The binder covered a mixed surface of helices and strands on a stress-response A/B barrel domain-containing protein from Rhodotorula. Charged side chains lined this patch, with hydrophobic ones lying between them.

Target sequence: MAPITHVLSFKFKESTSDAEKHLLASSMMALQDQCLLPDSNTKYLTVTGGKNNSPETFHKGFDCTFVVQFDEKDRQYYLDTDPAHQKFKELVGPHVDDIFVFDFTPGVF

Starting minibinder, 75 residues: NEEEEEEEEAGVKATLKKPKEKGEYPSMYRYGKSLLRRLKKARAARGSASGAKALKRVRSDMRSSVRVYKALKYV

Predicted starting complex, target first:
């Protein structure tokens, strides 16, 4: 099954505190352990990410980026159904001003 | 302008239509309601410098809230 790389970035509100930013980032990273397939109760995705540290100004104002990988067959469950992911969406929404999302299959152009 | 502001307000109001048991975000619902309360307050104080600043800020927050709400399903 071909993997999907799911890239997302957040632009935090000016009002979002450093403590809130850390909570949101750790909550996103924790999805690697918390997101489980419903039939097997097994983990199905990986998460890496970090705070923007580019010396250039072409980051379009985004503060952090996460890279998620899962099999294509699991994408719809992740997006629509996974309860850990739904809880994260509930948590993050009021703290950000913008979101970037980009999906690709590695090596396909 | 007044047309853009009305569109921003309508956008936030549209985010307040709760799905019955699926896809709802209570935090975004509460935030959207708070934006509409801030808008009402800013409109009432529009003639002052502080009211004008509050109006500019809430309009920006309304645009961002609608953009984020639409994107959340893809996060």
């Amino acid at each position: 099954m071909a993997p999907i790389t799911h890239v997302l970035s957040f632009k935090f509100k000016e009002s979002t505190s450093d403590a809130e930013k850390h909570l949101l980032a750790s909550s996103m990273m924790a999805l690697q352990d918390q997101c489980l397939l419903p039939d097997s109760n097994t983990k199905y995705l990986t998460v890496t990410g970090g705070k923007n540290n580019s010396p250039e100004t072409f980051h379009k104002g985004f503060d952090c980026t996460f890279v998620v990988q899962f099999d294509e067959k699991d994408r719809q469950y992740y997006l629509d159904t996974d309860p850990a992911h739904q809880k994260f969406k509930e948590l993050v929404g009021p703290h950000v001003d913008d979101i970037f999302v980009f999906d690709f299959t590695p090596g396909v152009f | 302008n007044e047309e853009e502001e009305e569109e921003e307000e309508a956008g936030v109001k549209a985010t307040l239509k709760k799905p019955k048991e699926k896809g709802e975000y209570p935090s975004m619902y509460r935030y959207g309601k708070s934006l509409l309360r801030r808008l009402k307050k800013a409109r009432a104080a529009r003639g002052s410098a502080s009211g004008a600043k509050a109006l500019k800020r809430v309009r920006s927050d309304m645009r961002s809230s609608v953009r984020v709400y639409k994107a959340l399903k893809y996060v």

The binder's second helix began against the target's Glu90, Gly93 and Pro94. Its third helix ran past the target's Asp97, Asp98 and Ile99, and its terminal residue, Val75, reached Leu8 and Phe88. All structures and binding effects here were computed, not measured, and each verdict reflected how a structure prediction model rated the interface. Each variant was built on and compared with the best design so far, called the reference. Substitutions always refer to the binder.

## Variant 1: positions 15, 32 and 65

T15Q+G32A+S65F changed one residue in each helix, none in steady contact with the target. The result was a predicted gain, and it became the reference.

The new side chains made no steady contacts either, but elsewhere the binder's Tyr25 gained a hydrogen bond to the target's Lys89, Ser64 one to Asp97, and Asp61 a salt bridge to Lys13. The benefit may have been indirect: alanine, for example, suits a helix better than flexible glycine.

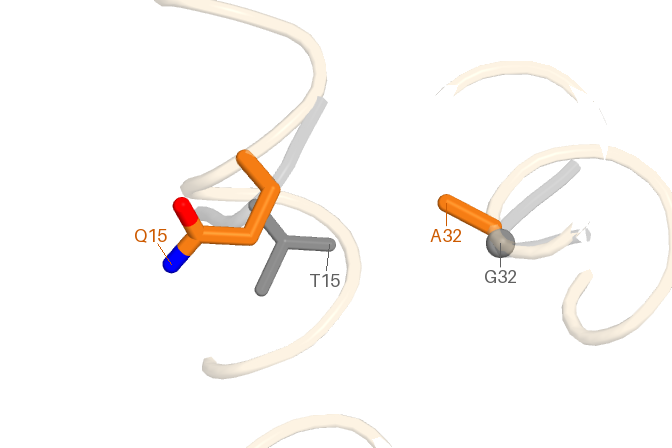
T15Q and G32A, with no target residue near enough to draw; close-ups show old side chains in gray, new ones in orange and target residues in blue. Dashes in these pictures mark polar contacts in a single prediction; the description keeps to bonds found in a majority of the models.

## Variant 2: the third helix

S64T+R67E+L72M+K73F replaced four contact residues. Ser64 had hydrogen-bonded to the target's Lys13 and Asp97, Arg67 had paired with Asp98, Leu72 had rested on Lys89 and Gly93, and Lys73 had paired with Asp80. The variant scored far below the reference.

No reliable pose emerged. Removing two salt bridges while placing glutamate near two target aspartates plausibly contributed.

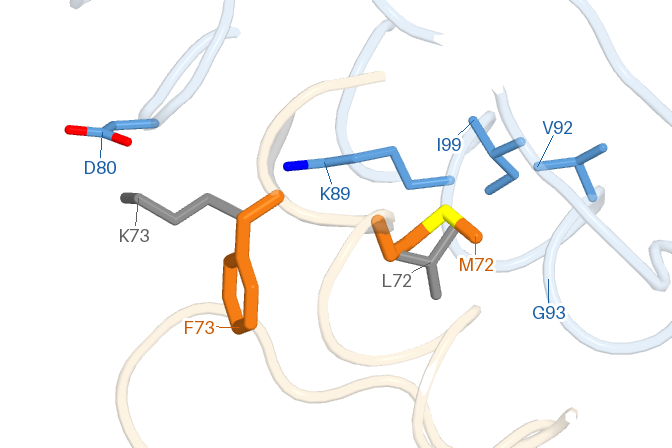
L72M and K73F with the target's Asp80, Lys89, Val92, Gly93 and Ile99.

## Variant 3: positions 30, 31, 64 and 71

In R30L+Y31I+S64D+A71E, Arg30 had grazed the target's Glu90, Tyr31 and Ser64 had hydrogen-bonded to Lys13, and Ala71 had lain against Ile99. A large predicted loss followed.

The binder could not be placed with confidence. Asp64 may have been repelled by the target's Asp97, and Glu71 would have pressed a charge against hydrophobic Ile99.

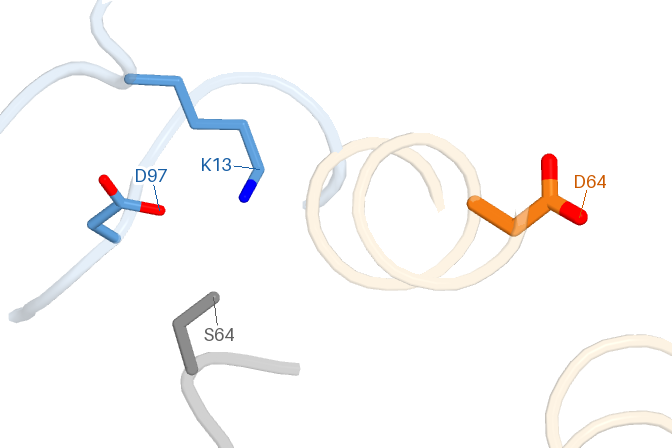
S64D, overlaid on the earlier design's pose, with the target's Lys13 and Asp97.

## Variant 4: charged side chains

A14E+Y31E+K41R+A44R altered just one contact residue, Tyr31, which had leaned on and hydrogen-bonded to the target's Lys13. The variant scored level with the reference and was not kept.

Glu31 formed a salt bridge with Lys13, while the binder's Asp61 lost its own. One ion pair seemingly stood in for another, and the tyrosine looked dispensable.

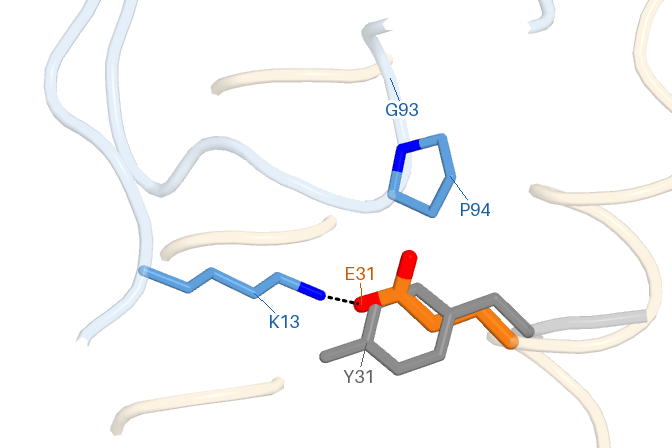
Y31E with the target's Lys13, Gly93 and Pro94.

## Variant 5: positions 25, 61 and 67

Y25Q+D61S+R67I replaced Tyr25, which had rested on and hydrogen-bonded to the target's Lys89, along with Asp61 and Arg67, the partners of Lys13 and Asp98. It was a poorer predicted binder.

Gln25 only brushed Glu90, Ser61 had no steady partner, and Ile67 hardly reached Asp98. An aromatic ring can cover lysine's long hydrocarbon stem, so losing that cover may have mattered, as may the missing salt bridges.

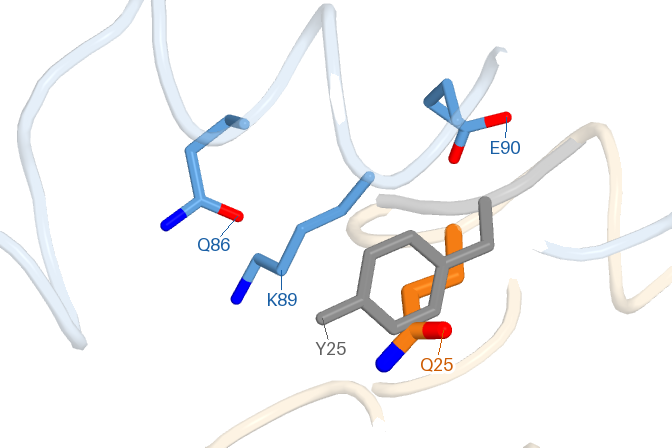
Y25Q with the target's Gln86, Lys89 and Glu90.

## Variant 6: packing in two helices

P26L+M28F+L72F+Y74S changed residues that had nestled against the target: Pro26 on Glu90, Met28 on Gly93 and Pro94, Leu72 on Lys89 and Gly93, and Tyr74 on Val101. It underperformed badly in silico.

The pose was too uncertain to read. Glycine lets a partner approach its backbone closely, and two rigid rings near the target's Gly93 may have spoiled that fit.

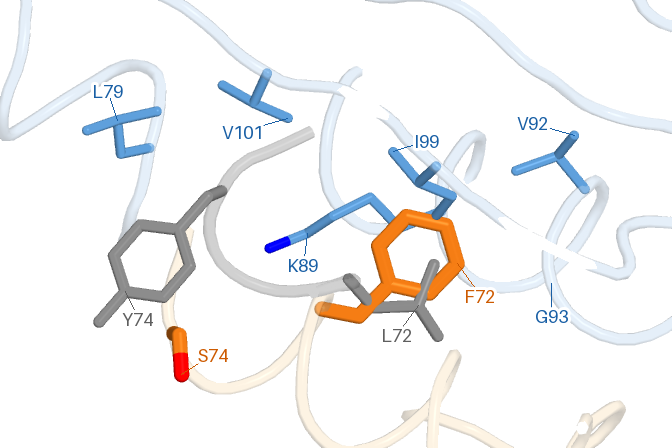
L72F and Y74S with the target's Leu79, Lys89, Val92, Gly93, Ile99 and Val101.

## Variant 7: aliphatic shapes

In E24H+L72I+V75L, Glu24 had skimmed the target's Glu90, Leu72 had covered Lys89 and Gly93, and Val75 had sat among Leu8, Phe10, Phe88, Lys89 and Ile99. The variant was inferior by the score.

His24 made no steady contact, and Ile72 traded Gly93 for Ile99. Leu75 kept the backbone hydrogen bonds to the target's His6 and Tyr78 but lost Phe10. Both aliphatic swaps preserved hydrophobicity, suggesting that shape also counted.

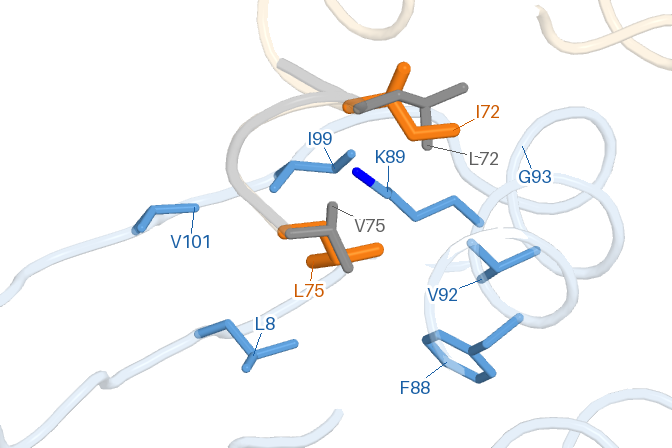
V75L and L72I with the target's Leu8, Phe88, Lys89, Val92, Gly93, Ile99 and Val101.

## Variant 8: aromatics at the edges

Y25W+P26N+D61Y+R67Y altered the residues that had met the target's Lys89, Glu90, Lys13 and Asp98, respectively. The predicted loss was large.

Trp25 still lay on Lys89, Asn26 made a backbone hydrogen bond to Glu90, and Tyr67 hydrogen-bonded to Asp98, while Tyr61 found no steady partner. The unchanged Ser27, Ser64 and Val68 all lost packing, hinting at a poorer overall fit, perhaps because proline no longer braced the start of the second helix.

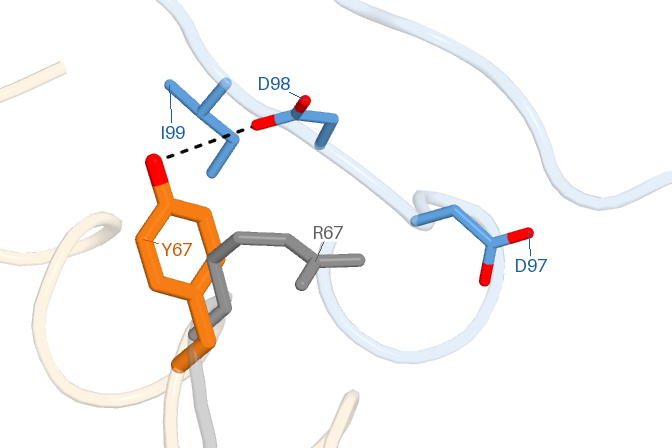
R67Y with the target's Asp97, Asp98 and Ile99.

## Variant 9: positions 31, 61 and 67

Y31S+D61E+R67I changed two partners of the target's Lys13, Tyr31 and Asp61, together with Arg67, which had held Asp97 and Asp98. Predicted binding was essentially unchanged, and the reference stayed.

All three replacements made only glancing contact, so these polar links appeared expendable. Because R67I was tolerated here, the loss in variant 5 more likely involved Y25Q or D61S.

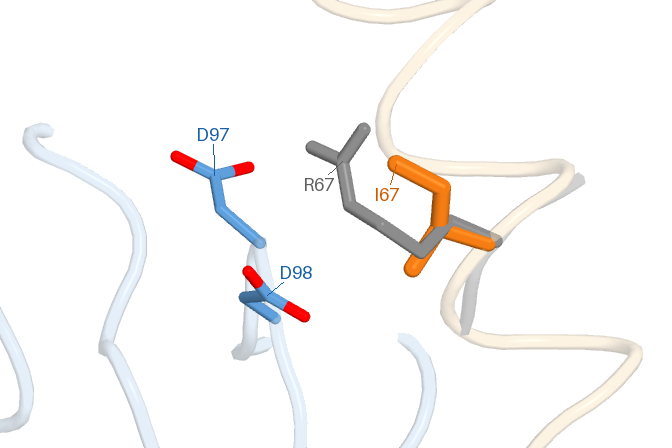
R67I with the target's Asp97 and Asp98.

## Variant 10: away from the interface

E9A+Q15T+L16M+S60K involved no residue in steady contact with the target. It scored about the same as the reference and was set aside.

The replacements also stayed clear of the target, although a few contacts elsewhere faded. Since position 15 had reverted to threonine, Gln15 was probably not essential to the gain in variant 1.

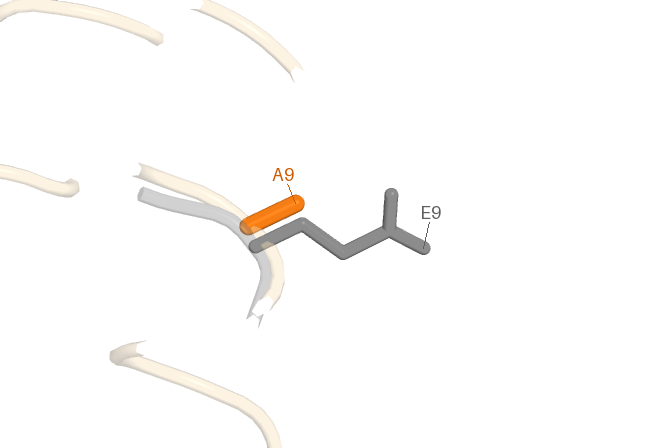
E9A, with no target residue close enough to be drawn.

## Variant 11: positions 24, 64, 73 and 74

In E24D+S64A+K73F+Y74L, Glu24 had grazed the target's Glu90, Ser64 had bonded to Lys13 and Asp97, and Lys73 had paired with Asp80. Tyr74 had covered Val101, with a backbone hydrogen bond to His6. The variant was a much poorer predicted binder.

Asp24 still grazed Glu90, Ala64 barely reached the target, and Leu74 lost steady contact. Phe73 settled on Lys89 and Glu90, but this apparently could not offset the lost polar bonds and aromatic packing.

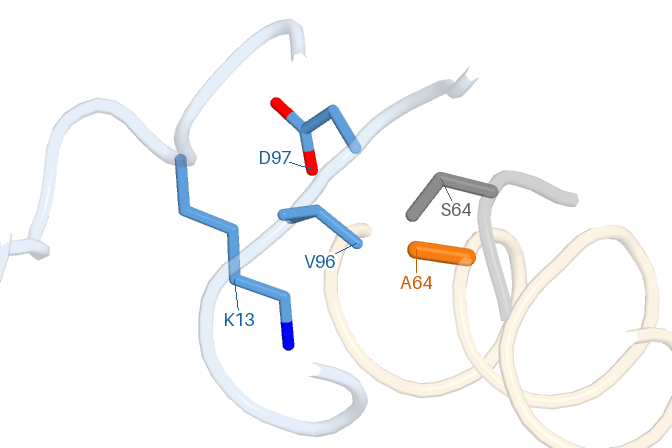
S64A with the target's Lys13, Val96 and Asp97.

## Variant 12: positions 30, 68 and 74

R30M+V68I+Y74H replaced Arg30, at the fringe of the target's Glu90; Val68, seated on Gly93, Val96 and Asp97; and Tyr74, lying on Val101. It fell far below the reference by the score.

Met30 lost touch and His74 made only faint contacts. Ile68 additionally reached Asp98 and Ile99, while the binder's Arg67 and Ala71 lost their packing on those same residues. The extra bulk may have wedged the helix away, though losing Tyr74 could also explain the result.

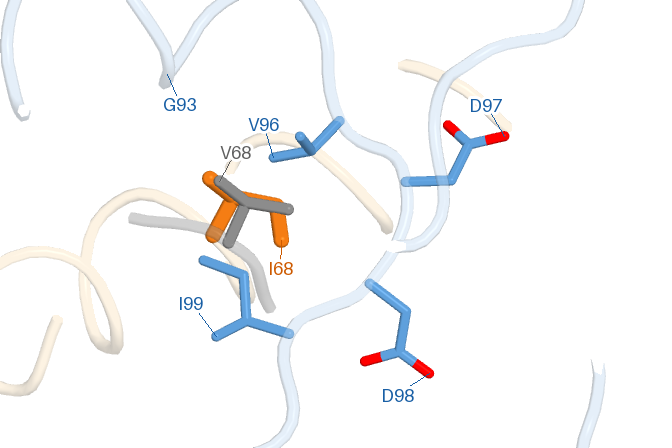
V68I with the target's Gly93, Val96, Asp97, Asp98 and Ile99.

## Variant 13: positions 18, 19, 31 and 38

K18R+P19I+Y31L+R38K changed three residues without steady target contacts, plus Tyr31, the partner of the target's Lys13. It outperformed the reference in silico and took its place.

Leu31 packed against the target's Pro94, and the binder's Tyr25 added contact with Glu90, although the polar bonds gained in variant 1 disappeared. Leucine against a proline ring offered a plausible hydrophobic benefit, but the other three substitutions could have helped through the fold.

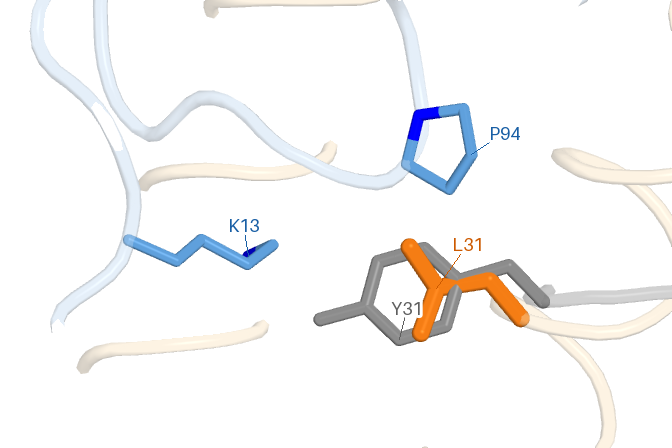
Y31L with the target's Lys13 and Pro94.

## Variant 14: larger rings and a proline

In Y25W+L31F+R57P+Y74W, Tyr25 had covered the target's Lys89 and Glu90, Leu31 had met Pro94, Arg57 had brushed Glu14, and Tyr74 had rested on Val101. The variant underperformed the new reference in silico.

Trp25 added a hydrogen bond to Gln86, Phe31 touched both Lys13 and Pro94, and new salt bridges appeared elsewhere. However, Trp74 left Val101 for Leu79, and Pro57, which made no steady contact, may have disturbed the third helix.

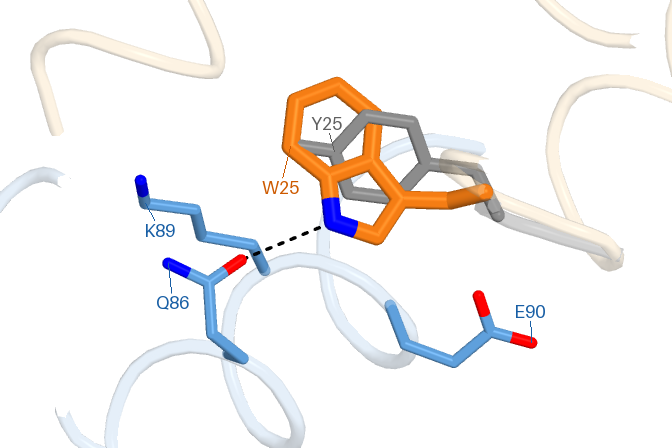
Y25W with the target's Gln86, Lys89 and Glu90.

## Variant 15: positions 18, 31 and 57

R18K+L31Y+R57Q restored two starting residues and replaced Arg57. Arg18 had made no steady contact, Leu31 had lain on the target's Pro94, and Arg57 had skimmed Glu14. This brought a predicted loss.

Tyr31 returned to Lys13, and neither it nor the binder's Ser27 packed on Pro94. That supported a benefit from covering Pro94, without isolating it.

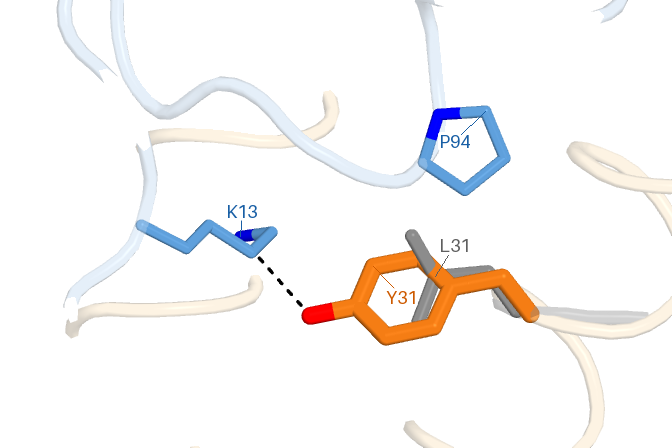
L31Y with the target's Lys13 and Pro94.

## Variant 16: acidic side chains

L31E+R57M+S64D+L72D changed residues that had touched the target's Pro94, Glu14 (lightly), Asp97 and Gly93, respectively. The variant scored far below the reference.

No dependable pose was found. Glu31 had been tolerated in variant 4, so likelier causes were Asp64 beside the target's Asp97 and Asp72 in a site previously filled by leucine.

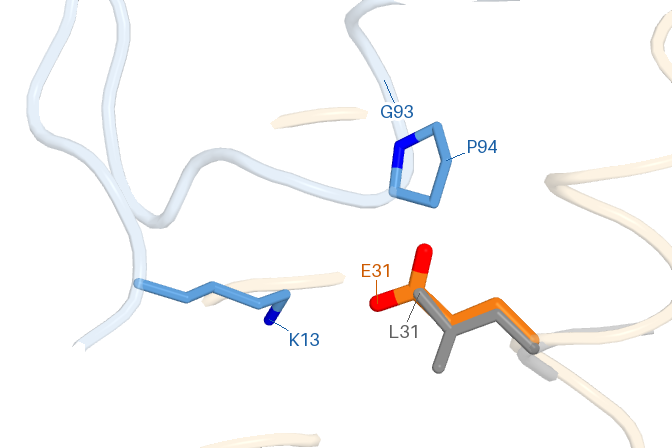
L31E, overlaid on the earlier design's pose, with the target's Lys13, Gly93 and Pro94.

## Variant 17: positions 26, 28 and 72

P26I+M28K+L72K replaced Pro26, which had rested on the target's Glu90, and Met28 and Leu72, which had both covered Gly93. It was greatly inferior by the score.

The binder's placement became uncertain. Burying two lysines against an uncharged stretch of helix would probably be costly, and Lys72 would also sit near the target's Lys89.

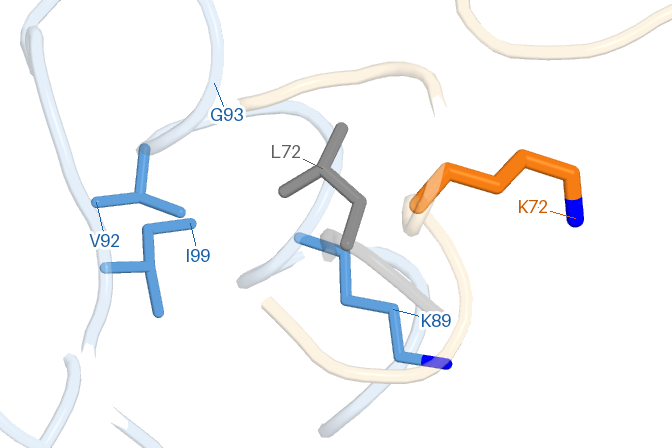
L72K, overlaid on the earlier design's pose, with the target's Lys89, Val92, Gly93 and Ile99.

## Variant 18: both ends of the contact surface

In P26R+S27H+L72D+V75F, Pro26 had lain on the target's Glu90, Ser27 had hydrogen-bonded to its side chain and backbone, Leu72 had covered Gly93, and Val75 had tucked against Leu8, Phe88 and Ile99. The outcome was a large predicted loss.

Again no trustworthy pose emerged. Histidine and phenylalanine may have been too large for their sites, while Asp72 again replaced a nonpolar contact with a charge.

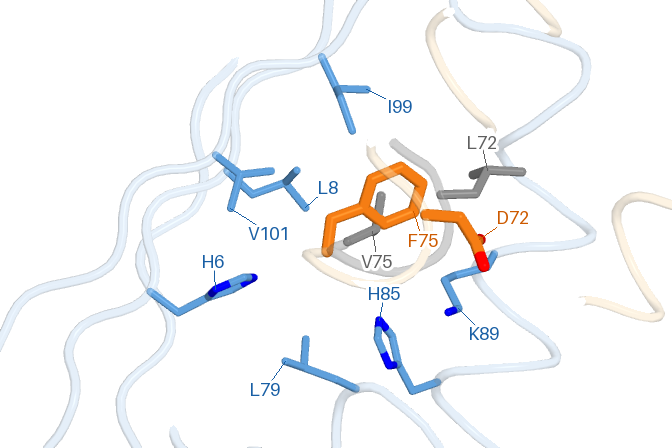
V75F and L72D with the target's His6, Leu8, Leu79, His85, Lys89, Ile99 and Val101.

## What the predictions favored

The best design was variant 13, carrying T15Q+G32A+S65F and K18R+P19I+Y31L+R38K. It scored far above the starting design, with a confidently modelled interface.

Final sequence: NEEEEEEEEAGVKAQLKRIKEKGEYPSMYRLAKSLLRKLKKARAARGSASGAKALKRVRSDMRSFVRVYKALKYV

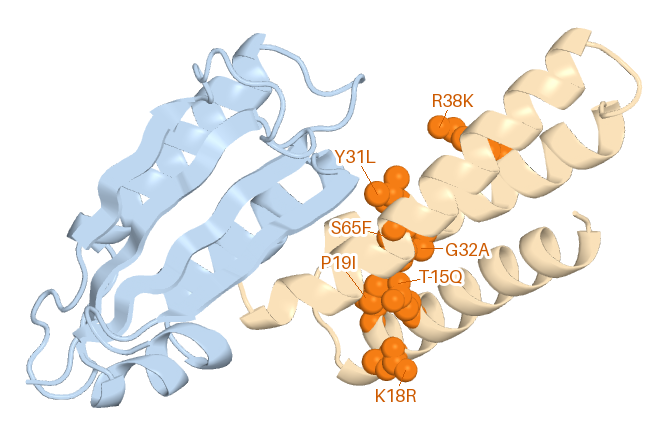
The final complex, with the target in pale blue, the binder in pale orange and side chains that differ from the start as orange spheres.

Substitutions always came in groups, so individual preferences remained inferences. The predictions favored close nonpolar cover of the target's Gly93 and Pro94 by the binder's Met28, Val68 and Leu72, probably helped by Leu31. They favored Tyr25 over the target's Lys89, and rigid Pro26 followed by a small hydrogen-bonding Ser27 at Glu90. Along the target's strands, they favored compact, neutral Ser64 beside Asp97, small Ala71 on Ile99, Tyr74 on Val101, and a terminal Val75 against Leu8 and Phe88, with its backbone bonded to His6 and Tyr78.

Salt bridges to the target's Lys13 and Asp98 appeared optional. What the predictions disfavored was charge at binder positions 28, 71 and 72, an acid facing the target's Asp97 from position 64, phenylalanine in place of Lys73, and extra bulk at 68 or 75. Every variant that replaced Pro26, Ser64, Leu72 or Tyr74 scored lower, making those the first residues to preserve.